# Mutating a nanobody against a DUF5067 domain-containing protein

The target is a DUF5067 domain-containing protein from Eubacteriales.

Target sequence: MVPGVDTGYDATGEEVYRNNGLRIVAKTILEDSSEYSSDMYVLMLAENTSGRTLTIDDTYDSLSVNGYMTDYSFYSAELADGESAALEIRLQESSLEENQIASVSDISEIEVGFEIKADRDIIDEPTVLIQFDS

Starting nanobody, numbered sequentially like the target: ELQLVESGGGLVQAGGSLTVSCAASGFTFSDGSSGWSRQAPGKERELVAYIFRSGATYYEDTVKGRFTISRDNAKNTLYLQMNSLKPEDTAMYYCARYDTSKTNRSYWGQGTQVTVSG

All structures here are computed, so every effect on binding is a prediction rather than a measurement.

## T100V

Where T100V is made, the binder's predicted affinity is essentially preserved. T100, in the binder's CDR3 loop, only grazes target Y75. Valine replaces the hydroxyl with a methyl group and packs against that ring, but the contact brings no clear benefit, and the starting design stays.

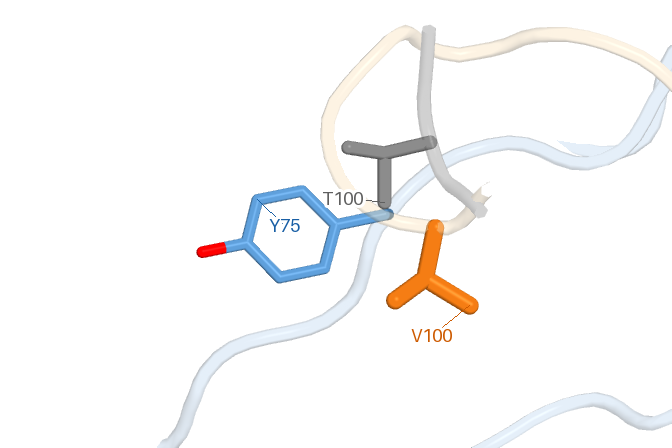
T100V beside target Y75, with the old binder overlaid on the new pose, the old side chain gray, the new one orange and the target blue. In every panel, a dashed line is a polar contact in that particular model; the description keeps to bonds found in a majority of the models.

## F52I

With F52I, the binder is predicted to bind about as strongly as the best design so far. In CDR2, F52 lies against target L30, Y41, L43 and E88. Isoleucine keeps L30 and Y41, while binder Y58 gains contact with target L30 and binder N104 with target Y75. A smaller hydrophobic residue seems adequate, but the mutation is not kept.

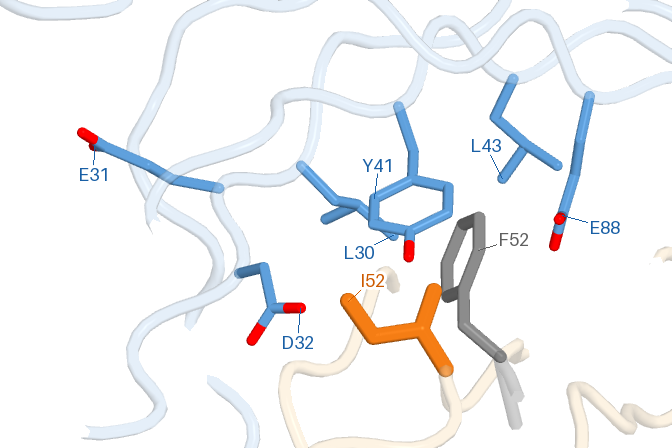
F52I among target L30, Y41, L43 and E88.

## Y50N

Swap in Y50N and the nanobody ends up a far weaker binder in the model. Y50, in CDR2, packs against target L43, A86 and E88 and hydrogen-bonds to E88. Asparagine is probably too short and polar to do both jobs, although the variant cannot be placed reliably enough to tell. Y50 stays.

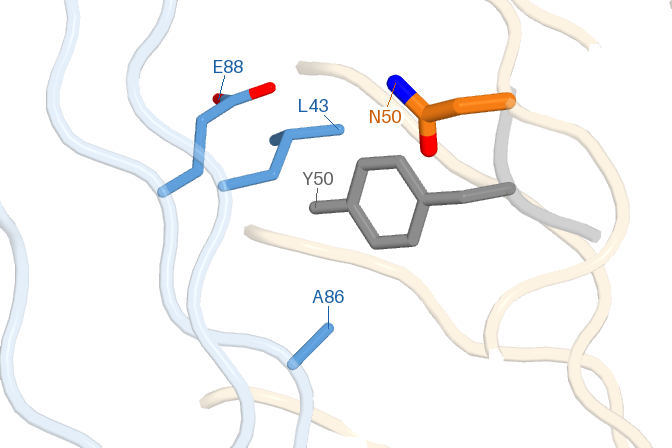
Y50N with target L43, A86 and E88.

## Y50S

The computed verdict on Y50S is strongly detrimental. Serine keeps a hydroxyl but lacks the ring that covers target L43 and A86 and carries that hydroxyl out to E88. Again no trustworthy pose emerges, so lost reach and packing are only an inferred cause. The variant is discarded.

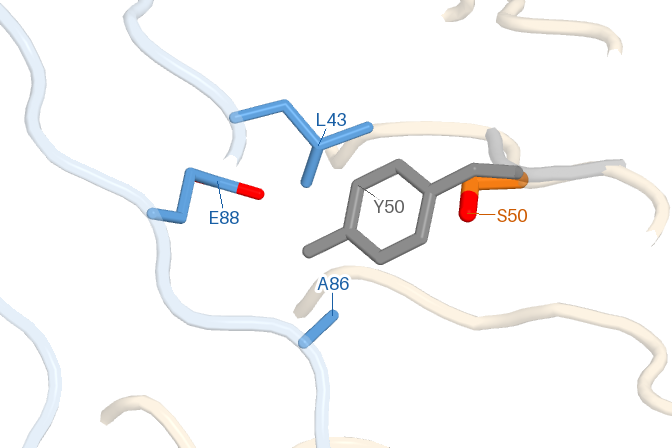
Y50S overlaid on the earlier design's pose, with target L43, A86 and E88.

## R105F

For the R105F variant, the predicted strength of binding shrinks. R105, in CDR3, only brushes target E78, and phenylalanine finds no lasting partner. In the binder's framework, L47 trades target L45 for K27, and E44 gains a salt bridge to target R18. Arginine may offer a loose attraction to the acidic E78 that a neutral ring cannot, and it is retained.

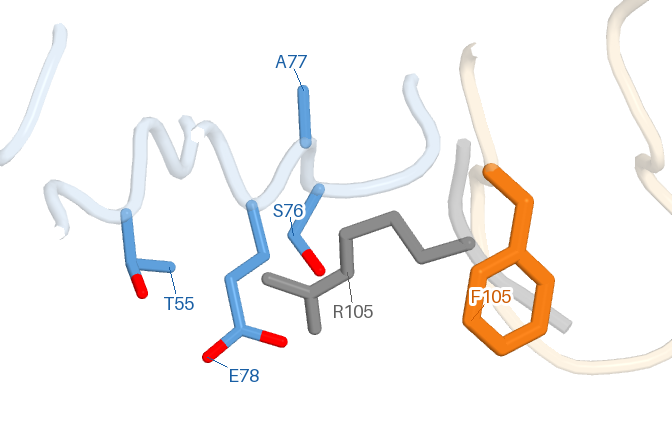
R105F near target T55, S76, A77 and E78.

## R105W

With R105W, modeled binding goes down. Tryptophan likewise gives up the positive charge near target E78 without settling against anything. Binder L47 also loses target L45, and binder Y98 loses target A85. This site apparently offers no pocket for a large ring, so R105 remains.

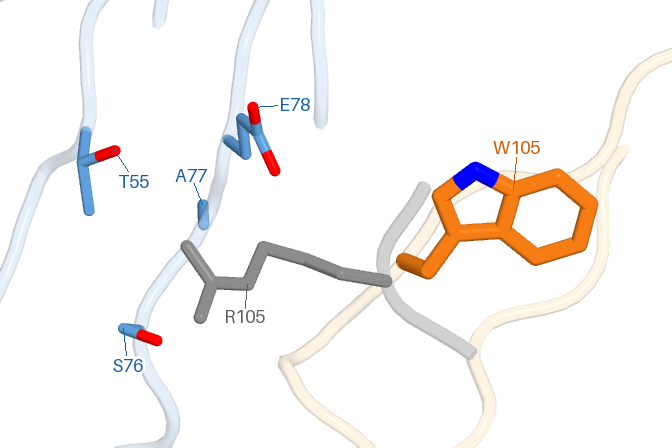
R105W near target T55, S76, A77 and E78.

## T100F

Where T100F is made, predicted affinity climbs. Threonine scarcely reaches target Y75, whereas phenylalanine packs against Y75, A86 and E88. Since valine makes little difference, the gain probably depends on the ring's reach and broad face as well as its hydrophobicity. T100F is carried forward in the best design so far.

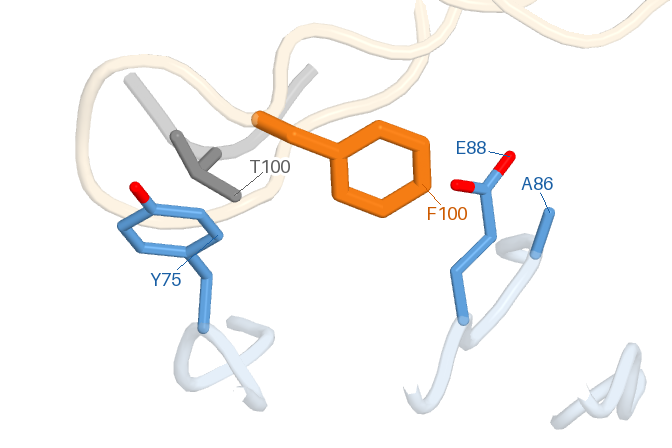
T100F with target Y75, A86 and E88, the old binder overlaid on the new pose.

## N104R

With N104R, the binder is expected to bind more weakly than the best design so far. N104, in CDR3, forms backbone-to-backbone hydrogen bonds with target S76 and E78, rests against A77 and hydrogen-bonds to the backbone of A86. Arginine adds packing against target A86, L87 and E88 but loses the E78 bond. The compact amide may simply fit better beside the target backbone, and N104 stays.

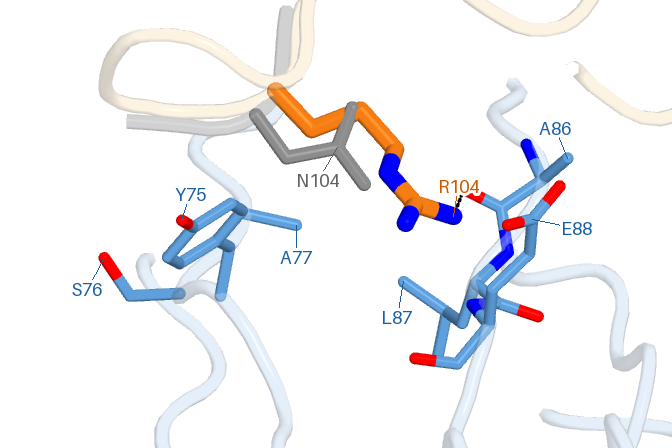
N104R among target S76, A77, A86, L87 and E88.

## S54G

Swap in S54G and the nanobody ends up a stronger predicted binder. S54, in CDR2, hydrogen-bonds to target D32. After the mutation, the backbones of binder G54, G55 and A56 all bond to D32, and binder F52 packs against it. Glycine's flexibility plausibly lets the loop cup the carboxylate with its backbone NH groups.

The gain comes even though binder Y50 loses its packing against target E88 and binder N104 its backbone bond to target E78. S54G joins T100F.

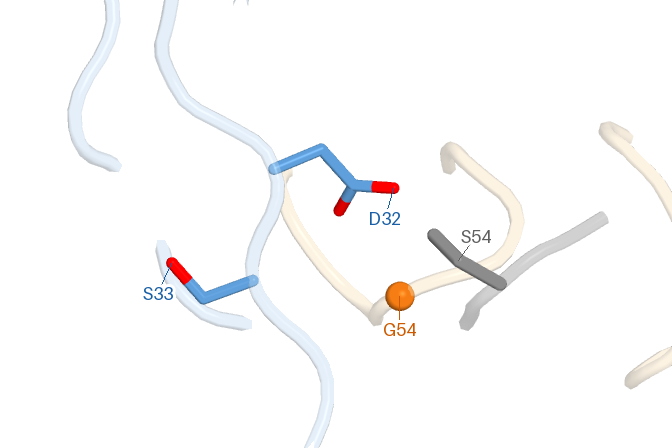
S54G beside target D32 and S33.

## F100Y

The F100Y variant is predicted to be detrimental. In the best design so far, binder F100 lies against target A86 and E88. Tyrosine hydrogen-bonds to E88 and touches target Y75, but leaves A86. The pose shifts, and binder N104 loses its hold on target S76 and A77. Accommodating the hydroxyl seems to cost more than the new bond returns, so F100 stays.

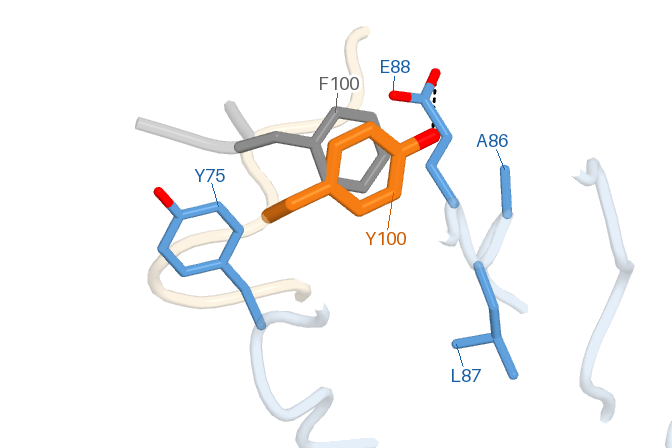
F100Y with target Y75, A86, L87 and E88.

## N104R on the S54G/T100F design

For N104R in this background, the computed strength of binding again shrinks. Asparagine contacts target Y75 and A77 and bonds to the backbones of S76 and A86. Arginine merely skims S76 and A77 in a shifted pose, and a new backbone bond from binder F100 to target Y75 does not compensate. Both arginine variants lose hydrogen bonding at position 104, which suggests a poor fit for the long side chain. N104 is kept.

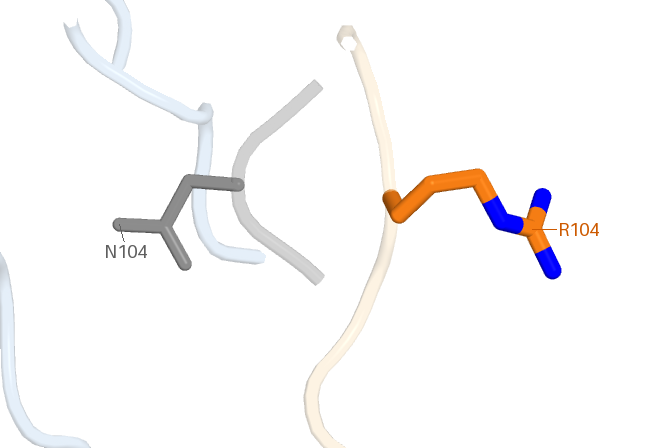
N104R with the old binder overlaid on the new pose and no target residue near enough to draw.

## K102P

With K102P, predicted binding goes up. Lysine and proline alike make only glancing contact with target Y75 from this CDR3 position. Around them, binder S101 takes over from N104 in packing against Y75, and binder Y50 loses target A86. These contacts do not clearly explain the gain, though proline may stiffen the loop in a useful shape. The best design so far becomes S54G/T100F/K102P.

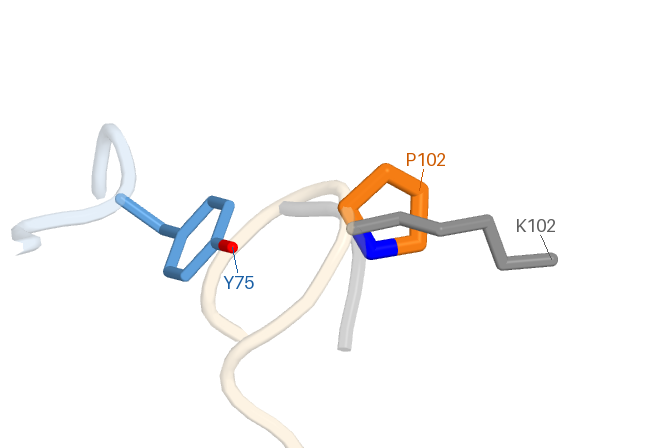
K102P beside target Y75.

## F100I

Where F100I is made, modeled affinity falls sharply. Binder F100 now spans target A86, L87 and E88, whereas isoleucine holds no stable contact, and binder S101 also loses target Y75. Like threonine and valine, isoleucine is branched close to the backbone and apparently cannot reach this strand as the ring does. F100 is retained.

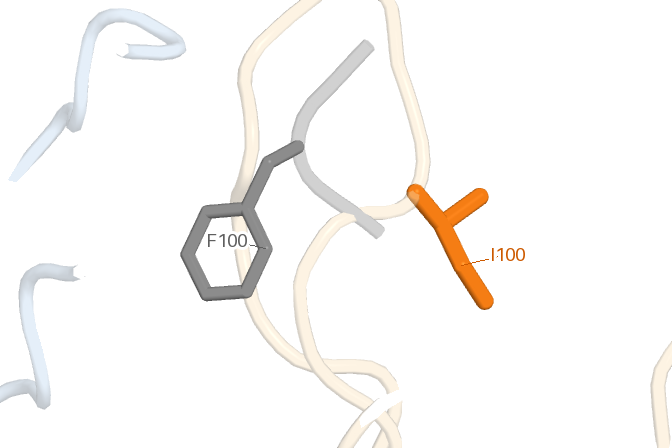
F100I with the old binder overlaid on the new pose and no target residue near enough to draw.

## Y50V

With Y50V, the binder is predicted to bind far more weakly than the best design so far. Binder Y50 packs against target L43 and hydrogen-bonds to E88, while the valine variant has no dependable pose to inspect. Small polar and small hydrophobic replacements all fare badly, suggesting that tyrosine's length, ring and hydroxyl work together. Y50 stays.

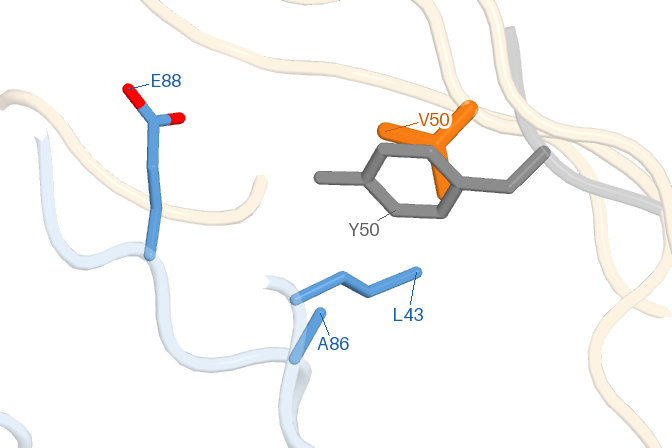
Y50V with target L43, A86 and E88.

## F52N

Swap in F52N and the nanobody ends up a much weaker binder by prediction. F52 covers target L30, D32, Y41, L43 and E88, of which asparagine keeps only L30. Binder G55 and A56 lose their backbone bonds to D32, and new contacts from binder Y59 and G65 to target G4 do not make up for this. As isoleucine is tolerated in the starting design, the patch seems to need hydrophobic cover. F52 remains.

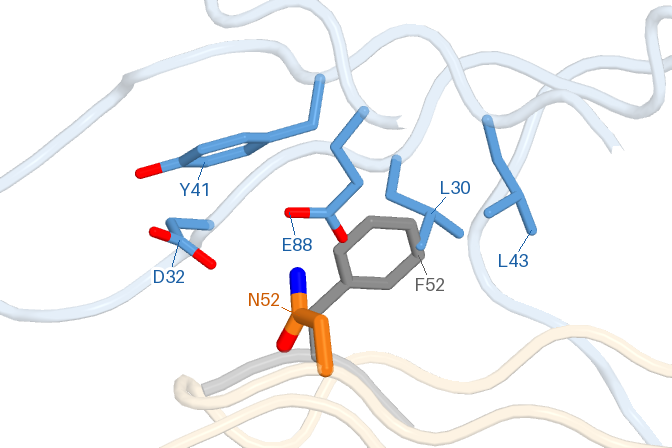
F52N among target L30, D32, Y41, L43 and E88.

## Y98N

The modeled verdict on Y98N is strongly detrimental. Y98, in CDR3, rests on target A86, while asparagine hardly reaches A86 or E88. Other contacts rearrange: binder F100 loses A86, binder A56 loses target L30, and binder K64 loses its salt bridge to target D10. The ring may help seat the whole nanobody, and it is kept.

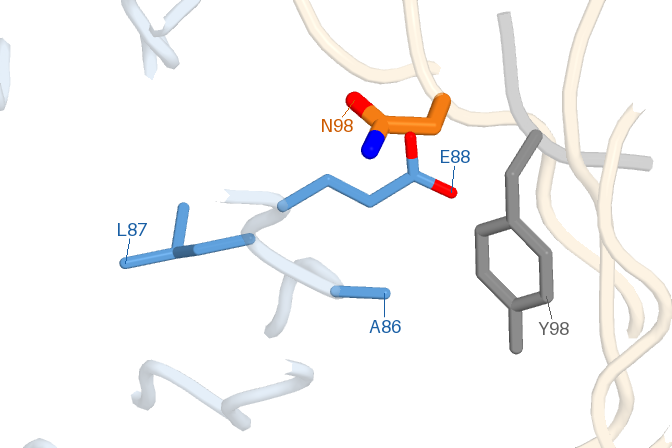
Y98N beside target A86, L87 and E88.

## S106E

For the S106E variant, the expected strength of binding shrinks greatly. S106, in CDR3, lightly touches target S84. Glutamate packs against target A85 and hydrogen-bonds to the backbone of A86, but binder F100 loses target A86 and L87, and the bridge from binder K64 to target D10 breaks. A larger, charged group may be costly to bury on this nonpolar stretch and may disturb better contacts. The variant is set aside.

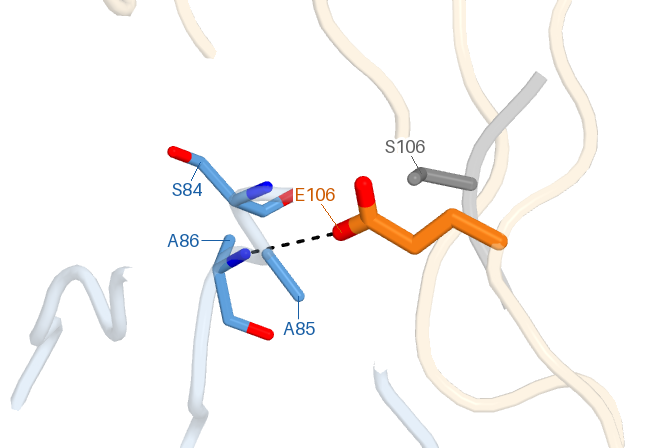
S106E beside target S84, A85 and A86.

## S54G/T100F/K102P

The best design overall carries S54G/T100F/K102P. It is predicted to bind far better than the starting nanobody, with a confidently modeled interface.

Final sequence: ELQLVESGGGLVQAGGSLTVSCAASGFTFSDGSSGWSRQAPGKERELVAYIFRGGATYYEDTVKGRFTISRDNAKNTLYLQMNSLKPEDTAMYYCARYDFSPTNRSYWGQGTQVTVSG

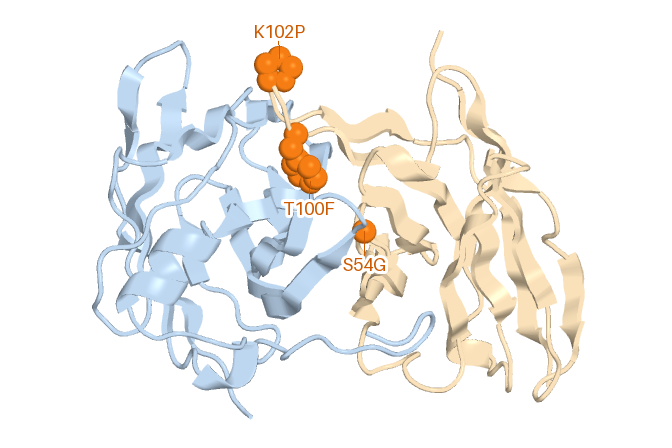
The final complex, with the target pale blue, the binder pale orange and the side chains changed by S54G/T100F/K102P as orange spheres.

## What this target wants from a binder

The predictions favor large side chains laid across the target's exposed strands. Binder position 50 prefers tyrosine, which covers target L43 and bonds to E88. Position 52 needs a hydrophobic residue over target L30 and Y41. In CDR3, tyrosine at 98 and phenylalanine at 100 together cover target A86 through E88.

They also favor particular loop residues: glycine at binder position 54, where the CDR2 backbone gathers around target D32, proline at 102, and asparagine at 104 against the target backbone. Salt bridges from binder E60 to target K27, and from binder K64 to target D6 and D10, add to the modeled interface, though no mutation tests them directly.

The changes to avoid in the binder are small residues at 50, asparagine at 52 or 98, isoleucine or tyrosine in place of F100, arginine at 104, aromatic rings in place of R105, and glutamate at 106. Several of these add contacts of their own yet weaken predicted binding, so each new contact should be weighed against those it displaces.